Engineer: The target is an antitoxin Xre/MbcA/ParS-like toxin-binding domain-containing protein from Betaproteobacteria.

Target sequence: MMHEDTSFAELADQLAVLKRRQKELGLAALAHICRSDEVLAGRLRDAFGLDDEKAAEWLAQTGLAANASPIELLAGGRRDEVYNLLVSIAHGFGA

Starting minibinder: LGNFSIKQLAILFTVLYRLVMSQANAPRPFRRRLLDAYFEAYRAFMRAKRTGSAEDKAEVARLIGEAIRASGVKEAEREFDEQVRRLQQ

Analyst: All structures and outcomes here are computed by a model and remain unverified by measurement.

Engineer: The first candidate makes two binder substitutions, Arg32→Ile and Arg43→His, in helix 2. What do those arginines touch?

Analyst: Arg32 sits near the target's like-charged Arg79. The binder's Arg43 forms a salt bridge with target Asp46, close to the target's own Arg43. The candidate ranks lower, with no reliable placement on the target. Losing the bridge may cost more than easing the repulsion gains.

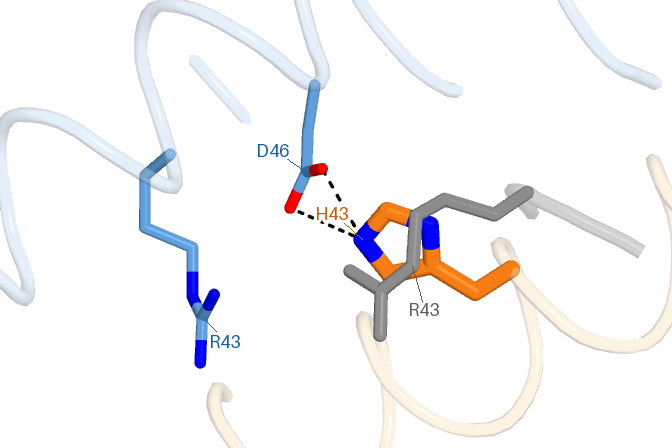
Arg43→His near target Arg43 and Asp46, with the old side chain gray, the new one orange and target residues blue. Each close-up shows one of several predicted models, with close polar atoms joined by dashes; the text counts only contacts that most of the models share.

Engineer: What about Arg31→Val, Phe39→Tyr and Arg43→Ile?

Analyst: Arg31 grazes target Asp80, Arg43 bridges to Asp46, and Phe39 lies against the target's Arg43, Asp46, Leu86, Val87 and Ala90. Predicted binding is weaker than for the start, and the pose is uncertain. Isoleucine cannot form the bridge, and a hydroxyl may suit Phe39's largely nonpolar site poorly.

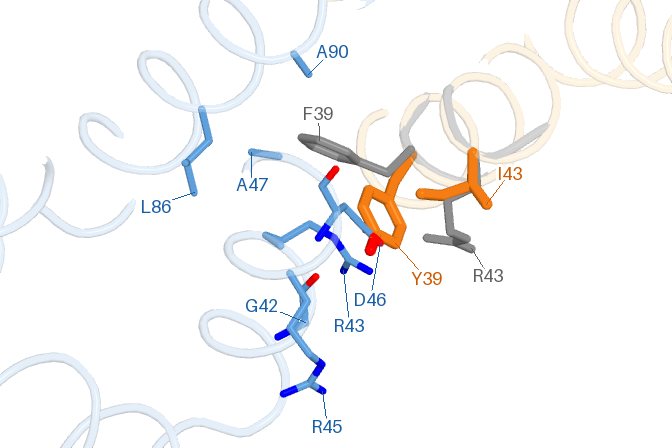
Phe39→Tyr and Arg43→Ile, overlaid on the earlier pose, near target Arg43, Asp46, Leu86 and Ala90.

Engineer: And Phe13→Thr with Thr14→Gln, in helix 1?

Analyst: Thr14 rests on target His91, which Phe13 only brushes. The pair underperforms the start in silico and has no dependable pose. Perhaps the histidine prefers the original, less polar cover.

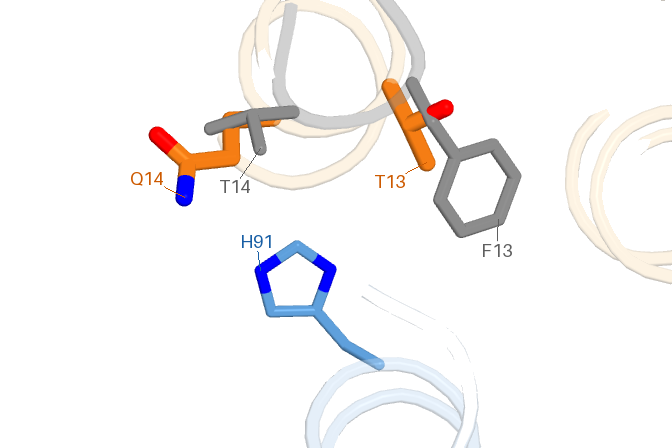
Thr14→Gln and Phe13→Thr beside target His91.

Engineer: How do Tyr17→Phe and Leu35→Tyr fare?

Analyst: Tyr17, in helix 1, covers target Val87 and His91, while Leu35, in helix 2, meets Tyr83. The substitutions are expected to enhance affinity greatly, making this the current lead. Phe17 keeps the same partners. Tyr35 spans target Tyr83, Asn84 and Val87 and hydrogen-bonds to Asp80's backbone. Binder Met21 also reaches Asn84, and the two Arg43 side chains separate, though binder Tyr38 loses a hydrogen bond to Val87's backbone. Tyr35's broader reach is a plausible cause, but Phe17 may contribute.

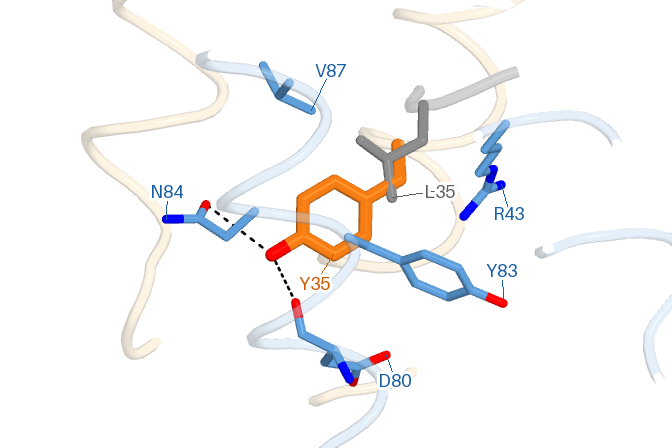
Leu35→Tyr with target Asp80, Tyr83, Asn84 and Val87.

Engineer: On that lead, what do Arg43→Tyr and Lys49→Thr do?

Analyst: Arg43 pairs with target Asp46, and Lys49, further along helix 2, hydrogen-bonds to the backbone of target Gly94. The candidate ranks far lower, and its position is unresolved. Tyrosine lacks the charge and threonine the reach, so both links probably suffer.

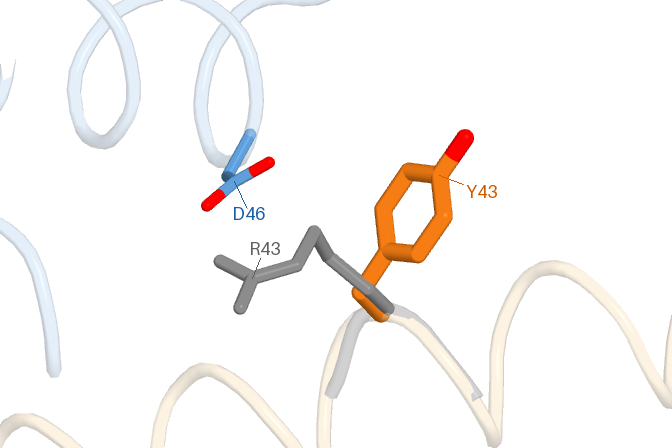
Arg43→Tyr, overlaid on the earlier pose, beside target Asp46.

Engineer: Suppose Arg43→Tyr comes with Tyr42→Phe instead.

Analyst: Tyr42 lies over target Asp46, Ala90 and Gly94, next to Arg43's salt bridge. Predicted binding is much weaker, again without a trustworthy pose. Tyr43 is common to this candidate and the previous one, which casts suspicion on losing the arginine.

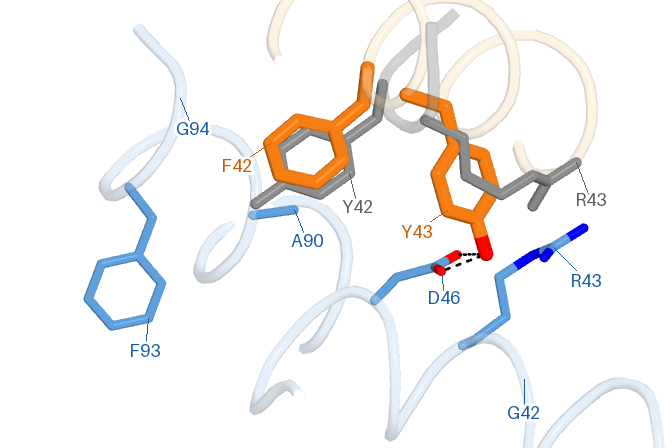
Tyr42→Phe and Arg43→Tyr near target Arg43, Asp46, Ala90 and Gly94.

Engineer: And Tyr42→Phe with Arg33→Ala?

Analyst: Tyr42 has those same partners, and Arg33, also in helix 2, has no lasting target contact. This candidate outperforms the current lead in silico and replaces it. Phe42 still covers target Asp46, Ala90 and Gly94, and Ala33 makes no steady contact either, so the contacts don't explain the gain. Shedding a hydroxyl may suit that mostly nonpolar patch, or alanine may steady the helix.

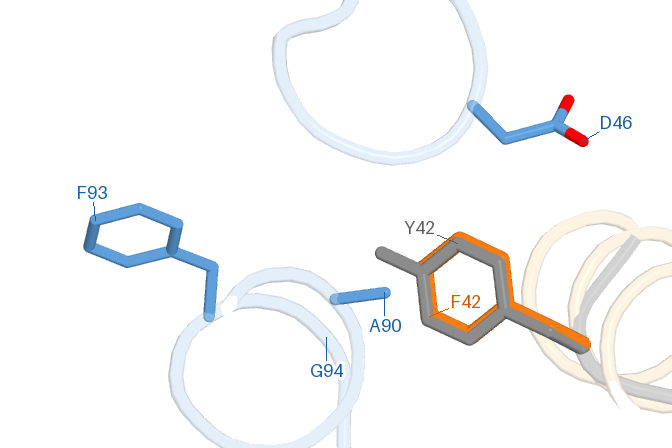
Tyr42→Phe against target Asp46, Ala90, Phe93 and Gly94.

Engineer: What happens with Phe17→Leu, Arg32→Gly and Lys49→Tyr?

Analyst: Phe17 covers target Val87 and His91, and Lys49 bonds to Gly94's backbone. Arg32, though still near Arg79, now lies against target Tyr83 and forms a salt bridge with Asp80. The trio is expected to reduce affinity sharply, and no clear pose emerges. Glycine removes the bridge and may loosen the helix, but any of the three could be responsible.

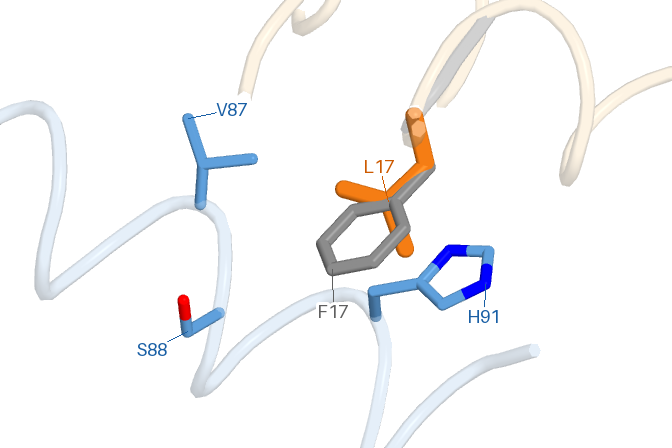
Phe17→Leu, overlaid on the earlier pose, near target Val87, Ser88 and His91.

Engineer: How about Phe17→Trp and Arg28→Asn?

Analyst: Phe17 sits on target Val87 and His91, while Arg28, early in helix 2, pairs with Asp80. This ranks far below the current lead, with its placement in doubt. Tryptophan may be too bulky here, and asparagine cannot supply a salt bridge.

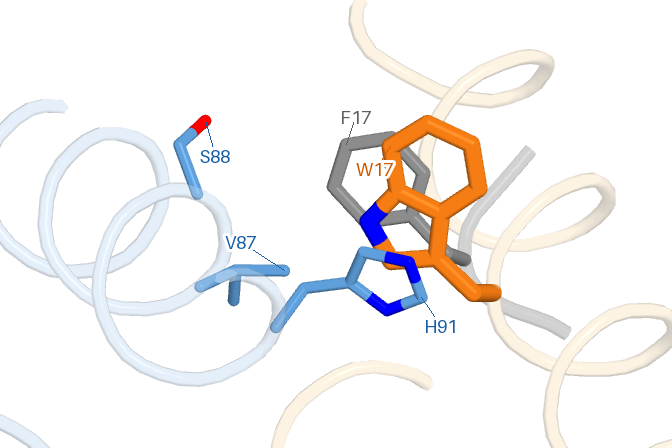
Phe17→Trp near target Val87, Ser88 and His91.

Engineer: What if Phe42→Tyr accompanies Lys49→Leu?

Analyst: Both meet target Gly94, Lys49 through a hydrogen bond and Phe42 through packing that extends to Asp46 and Ala90. The combination underperforms badly in silico and yields no credible pose. Earlier designs dock with Tyr42, so I suspect leucine's inability to hydrogen-bond.

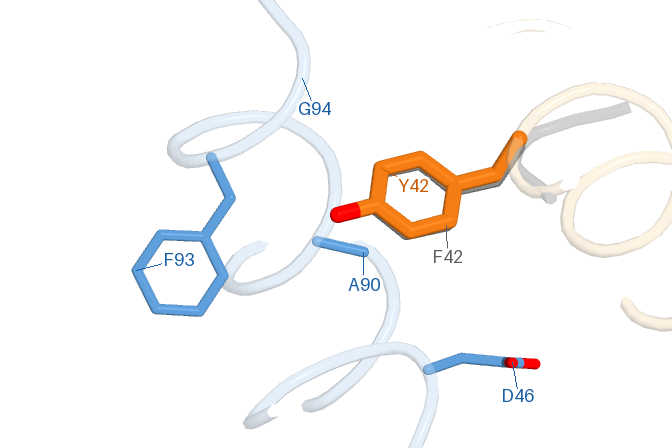
Phe42→Tyr near target Asp46, Ala90, Phe93 and Gly94.

Engineer: Consider Ala41→Val, Met46→Lys and Gly65→Ala.

Analyst: Met46 skims target Gly94. Neither Ala41, in helix 2, nor Gly65, in helix 3, steadily touches the target. Predicted binding is stronger, and all three carry forward into the current lead. Lys46 lightly touches target Asp46, while binder Phe13 and Tyr38 settle against His91. Val41 and Ala65 remain off the interface and may firm up the fold, and lysine's charge may complement the aspartate. Their contributions can't be separated.

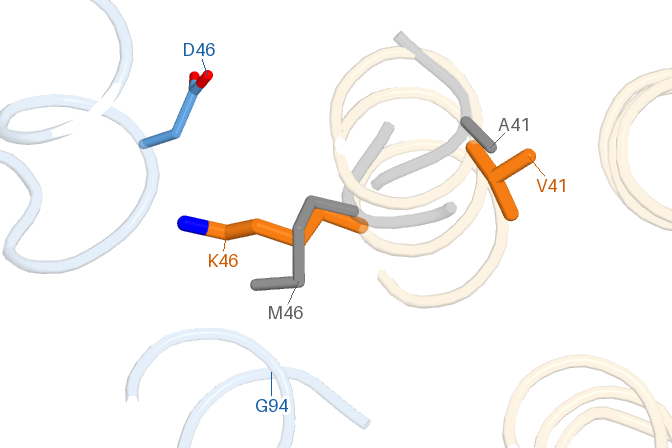
Met46→Lys and Ala41→Val, with target Asp46 and Gly94.

Engineer: What comes of Phe17→Met, Arg31→Lys and Phe45→Leu?

Analyst: Phe17 covers target Val87 and His91, Arg31 now bridges to Asp80, and Phe45, in helix 2, rests on Gly94 and Ala95. The candidate ranks lower. Lys31 preserves the bridge, but Met17 keeps only His91 and Leu45 hardly reaches Gly94. Binder Val20 and Arg32 lose packing on Val87 and Asp80 respectively, and the two Arg43 residues draw close. The flat rings probably cover this surface better than their replacements.

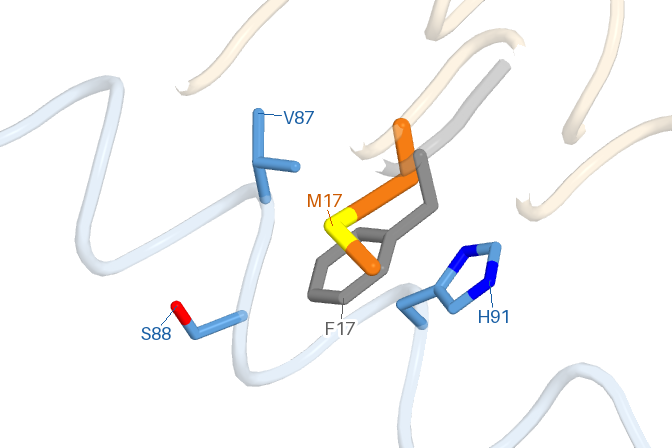
Phe17→Met near target Val87, Ser88 and His91.

Engineer: And Phe17→Val, Tyr35→Phe and Phe42→Tyr together?

Analyst: Phe17 meets target Val87 and His91, and Phe42 meets Asp46, Ala90 and Gly94. Tyr35 lies along Tyr83, Asn84 and Val87, hydrogen-bonding to Asn84 and Asp80's backbone. The set is expected to reduce affinity substantially, and the binder finds no convincing position. Phe35 lacks the hydroxyl for those bonds and Val17 is much smaller than the ring it replaces, so both are plausible causes.

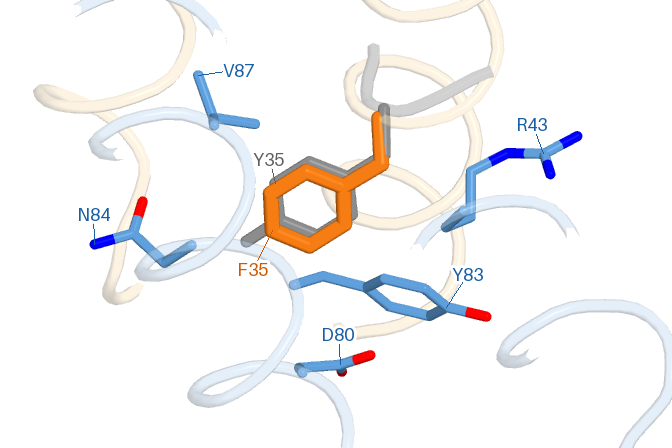
Tyr35→Phe with target Asp80, Tyr83, Asn84 and Val87.

Engineer: What do the predictions say of Arg43→Asp with Lys49→Gly?

Analyst: These residues link to target Asp46 and Gly94's backbone, respectively. Predicted binding is far weaker. Asp43 puts a negative charge beside Asp46, Gly49 makes no stable contact, and binder Asp36 loses its salt bridge to target Arg43. Turning attraction into repulsion probably accounts for part of the drop.

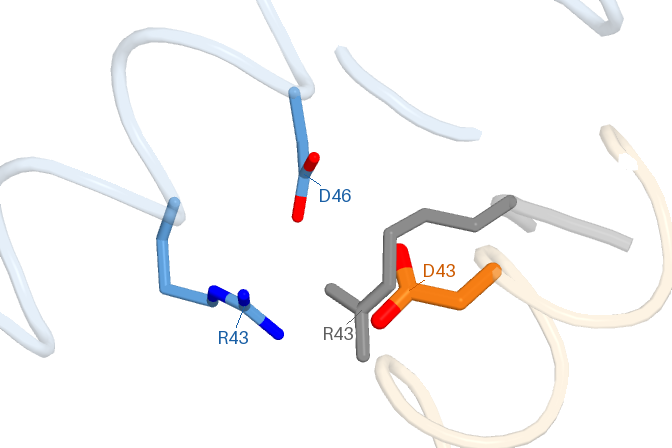
Arg43→Asp near target Arg43 and Asp46.

Engineer: How does Phe13→Gln with Phe42→Thr compare?

Analyst: Phe13 leans on target His91, and Phe42 spans Asp46, Ala90 and Gly94. The pair underperforms the current lead in silico. Gln13 only grazes His91, and Thr42 just brushes Asp46 and Ala90. Binder Asp36 loses its salt bridge, Tyr38 loses its bond to His91's backbone, and the two Arg43 residues approach. Thr14 gains packing on His91 and Lys46 bonds to Asp46's backbone, but these apparently don't make up for the lost rings.

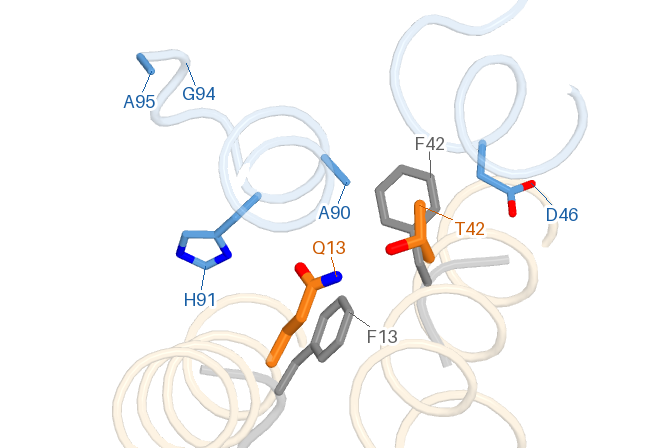
Phe42→Thr and Phe13→Gln near target Asp46, Ala90, His91 and Gly94.

Engineer: Take Phe17→Asn, Ala24→Ile and Phe39→Leu.

Analyst: Ala24, in a loop, lightly touches target Asn84. Phe17 covers Val87 and His91, and Phe39 sits among the target's Arg43, Asp46, Leu86, Val87 and Ala90. This candidate ranks much lower, with no secure pose. Removing rings from both sides of Val87 may leave it poorly covered, though Ile24 could also interfere.

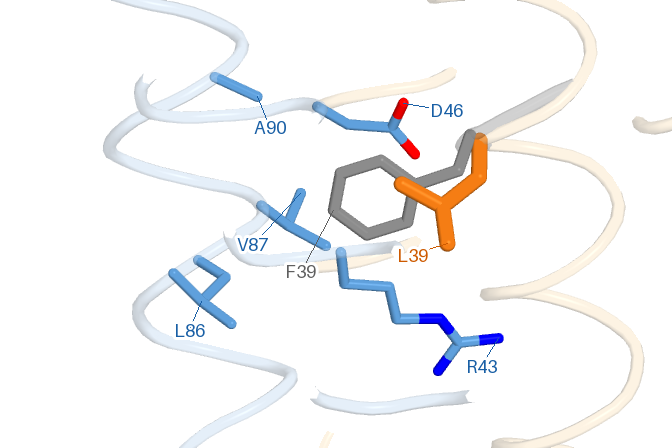
Phe39→Leu, overlaid on the earlier pose, among target Arg43, Asp46, Leu86, Val87 and Ala90.

Engineer: What about Asp36→Gln and Arg43→Asn?

Analyst: They form reciprocal salt bridges from helix 2, Asp36 to target Arg43 and binder Arg43 to target Asp46. A large reduction in affinity is expected, and the pose is undetermined. Neutral amides can hydrogen-bond, but they cannot match this pair of charges, which probably helps align the helix.

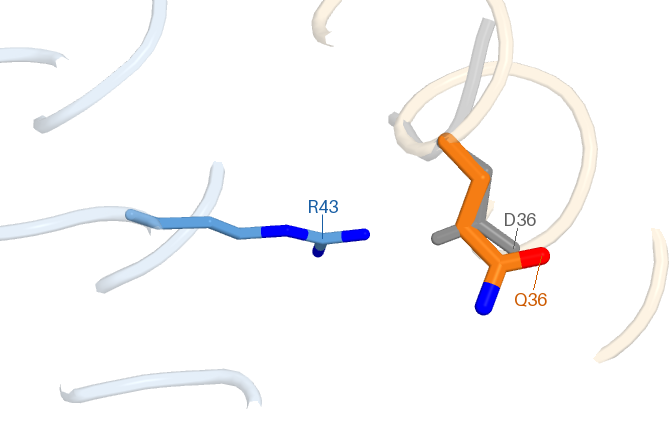
Asp36→Gln, overlaid on the earlier pose, beside target Arg43.

Engineer: And Met21→Leu with Lys46→Leu?

Analyst: Met21, in helix 1, contacts target Asn84 and Val87, while Lys46 skims Asp46. In silico the candidate underperforms by a wide margin and lacks a reliable pose. Branched leucine may fit less well than flexible methionine, and Leu46 drops a charge near an aspartate, but neither effect is isolated.

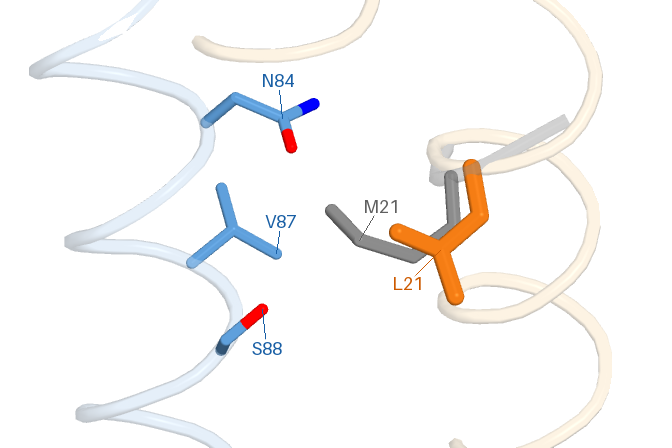
Met21→Leu, overlaid on the earlier pose, near target Asn84, Val87 and Ser88.

Engineer: What follows from Ala24→Val and Arg43→Lys?

Analyst: Ala24 brushes target Asn84, and Arg43 bridges to Asp46. Predicted binding is much weaker. Val24 touches Asn84 just as lightly. Lys43 still lies against Asp46, but loses the bridge and sits near the target's Arg43. Positive charge alone seems insufficient, perhaps because arginine's longer, forked tip is needed, though valine may share the blame.

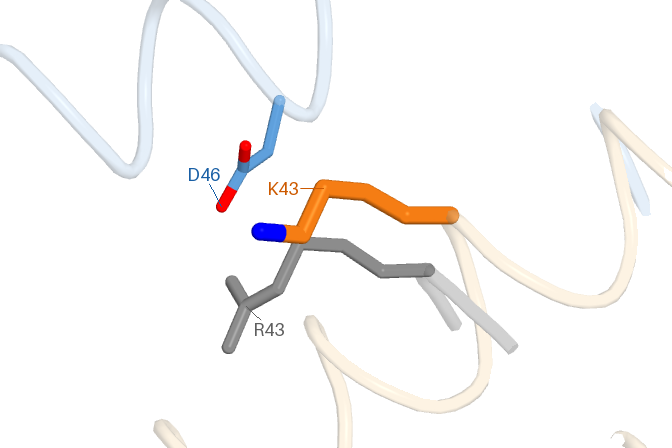
Arg43→Lys beside target Asp46.

Engineer: Which design comes out best overall?

Analyst: The one carrying Tyr17→Phe, Arg33→Ala, Leu35→Tyr, Ala41→Val, Tyr42→Phe, Met46→Lys and Gly65→Ala. It ranks far above the start, and its predicted interface is confident.

Its sequence is: LGNFSIKQLAILFTVLFRLVMSQANAPRPFRRALYDAYFEVFRAFKRAKRTGSAEDKAEVARLIAEAIRASGVKEAEREFDEQVRRLQQ

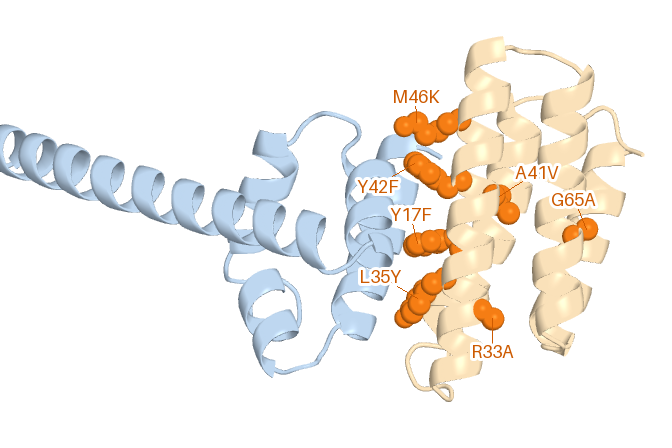
The whole final complex, with the target pale blue, the binder pale orange and side chains that differ from the start as orange spheres.

Engineer: So what does this target want from a binder?

Analyst: The predictions favor aromatic cover along the target's stretch from Tyr83 to Ala95. Binder Phe13, Phe17 and Tyr38 gather around His91, Phe39 sits by Leu86, Val87 and Ala90, and Phe42 and Phe45 lie over Gly94. Val20 and Met21 add nonpolar contact with Val87. At binder position 35 they favor tyrosine, which both packs and hydrogen-bonds around target Asp80 and Asn84.

They also favor matched polar partners around that core: binder Arg43 for target Asp46, Asp36 for target Arg43, Arg31 and Arg32 for Asp80, and Lys49 for Gly94's backbone.

Substitutions always come in groups here, so advice on single positions is inference. Still, the predictions argue against shrinking the interface rings, enlarging Phe17 to tryptophan, neutralizing the salt bridges, or replacing the binder's Lys49 or Arg43, the latter even with lysine.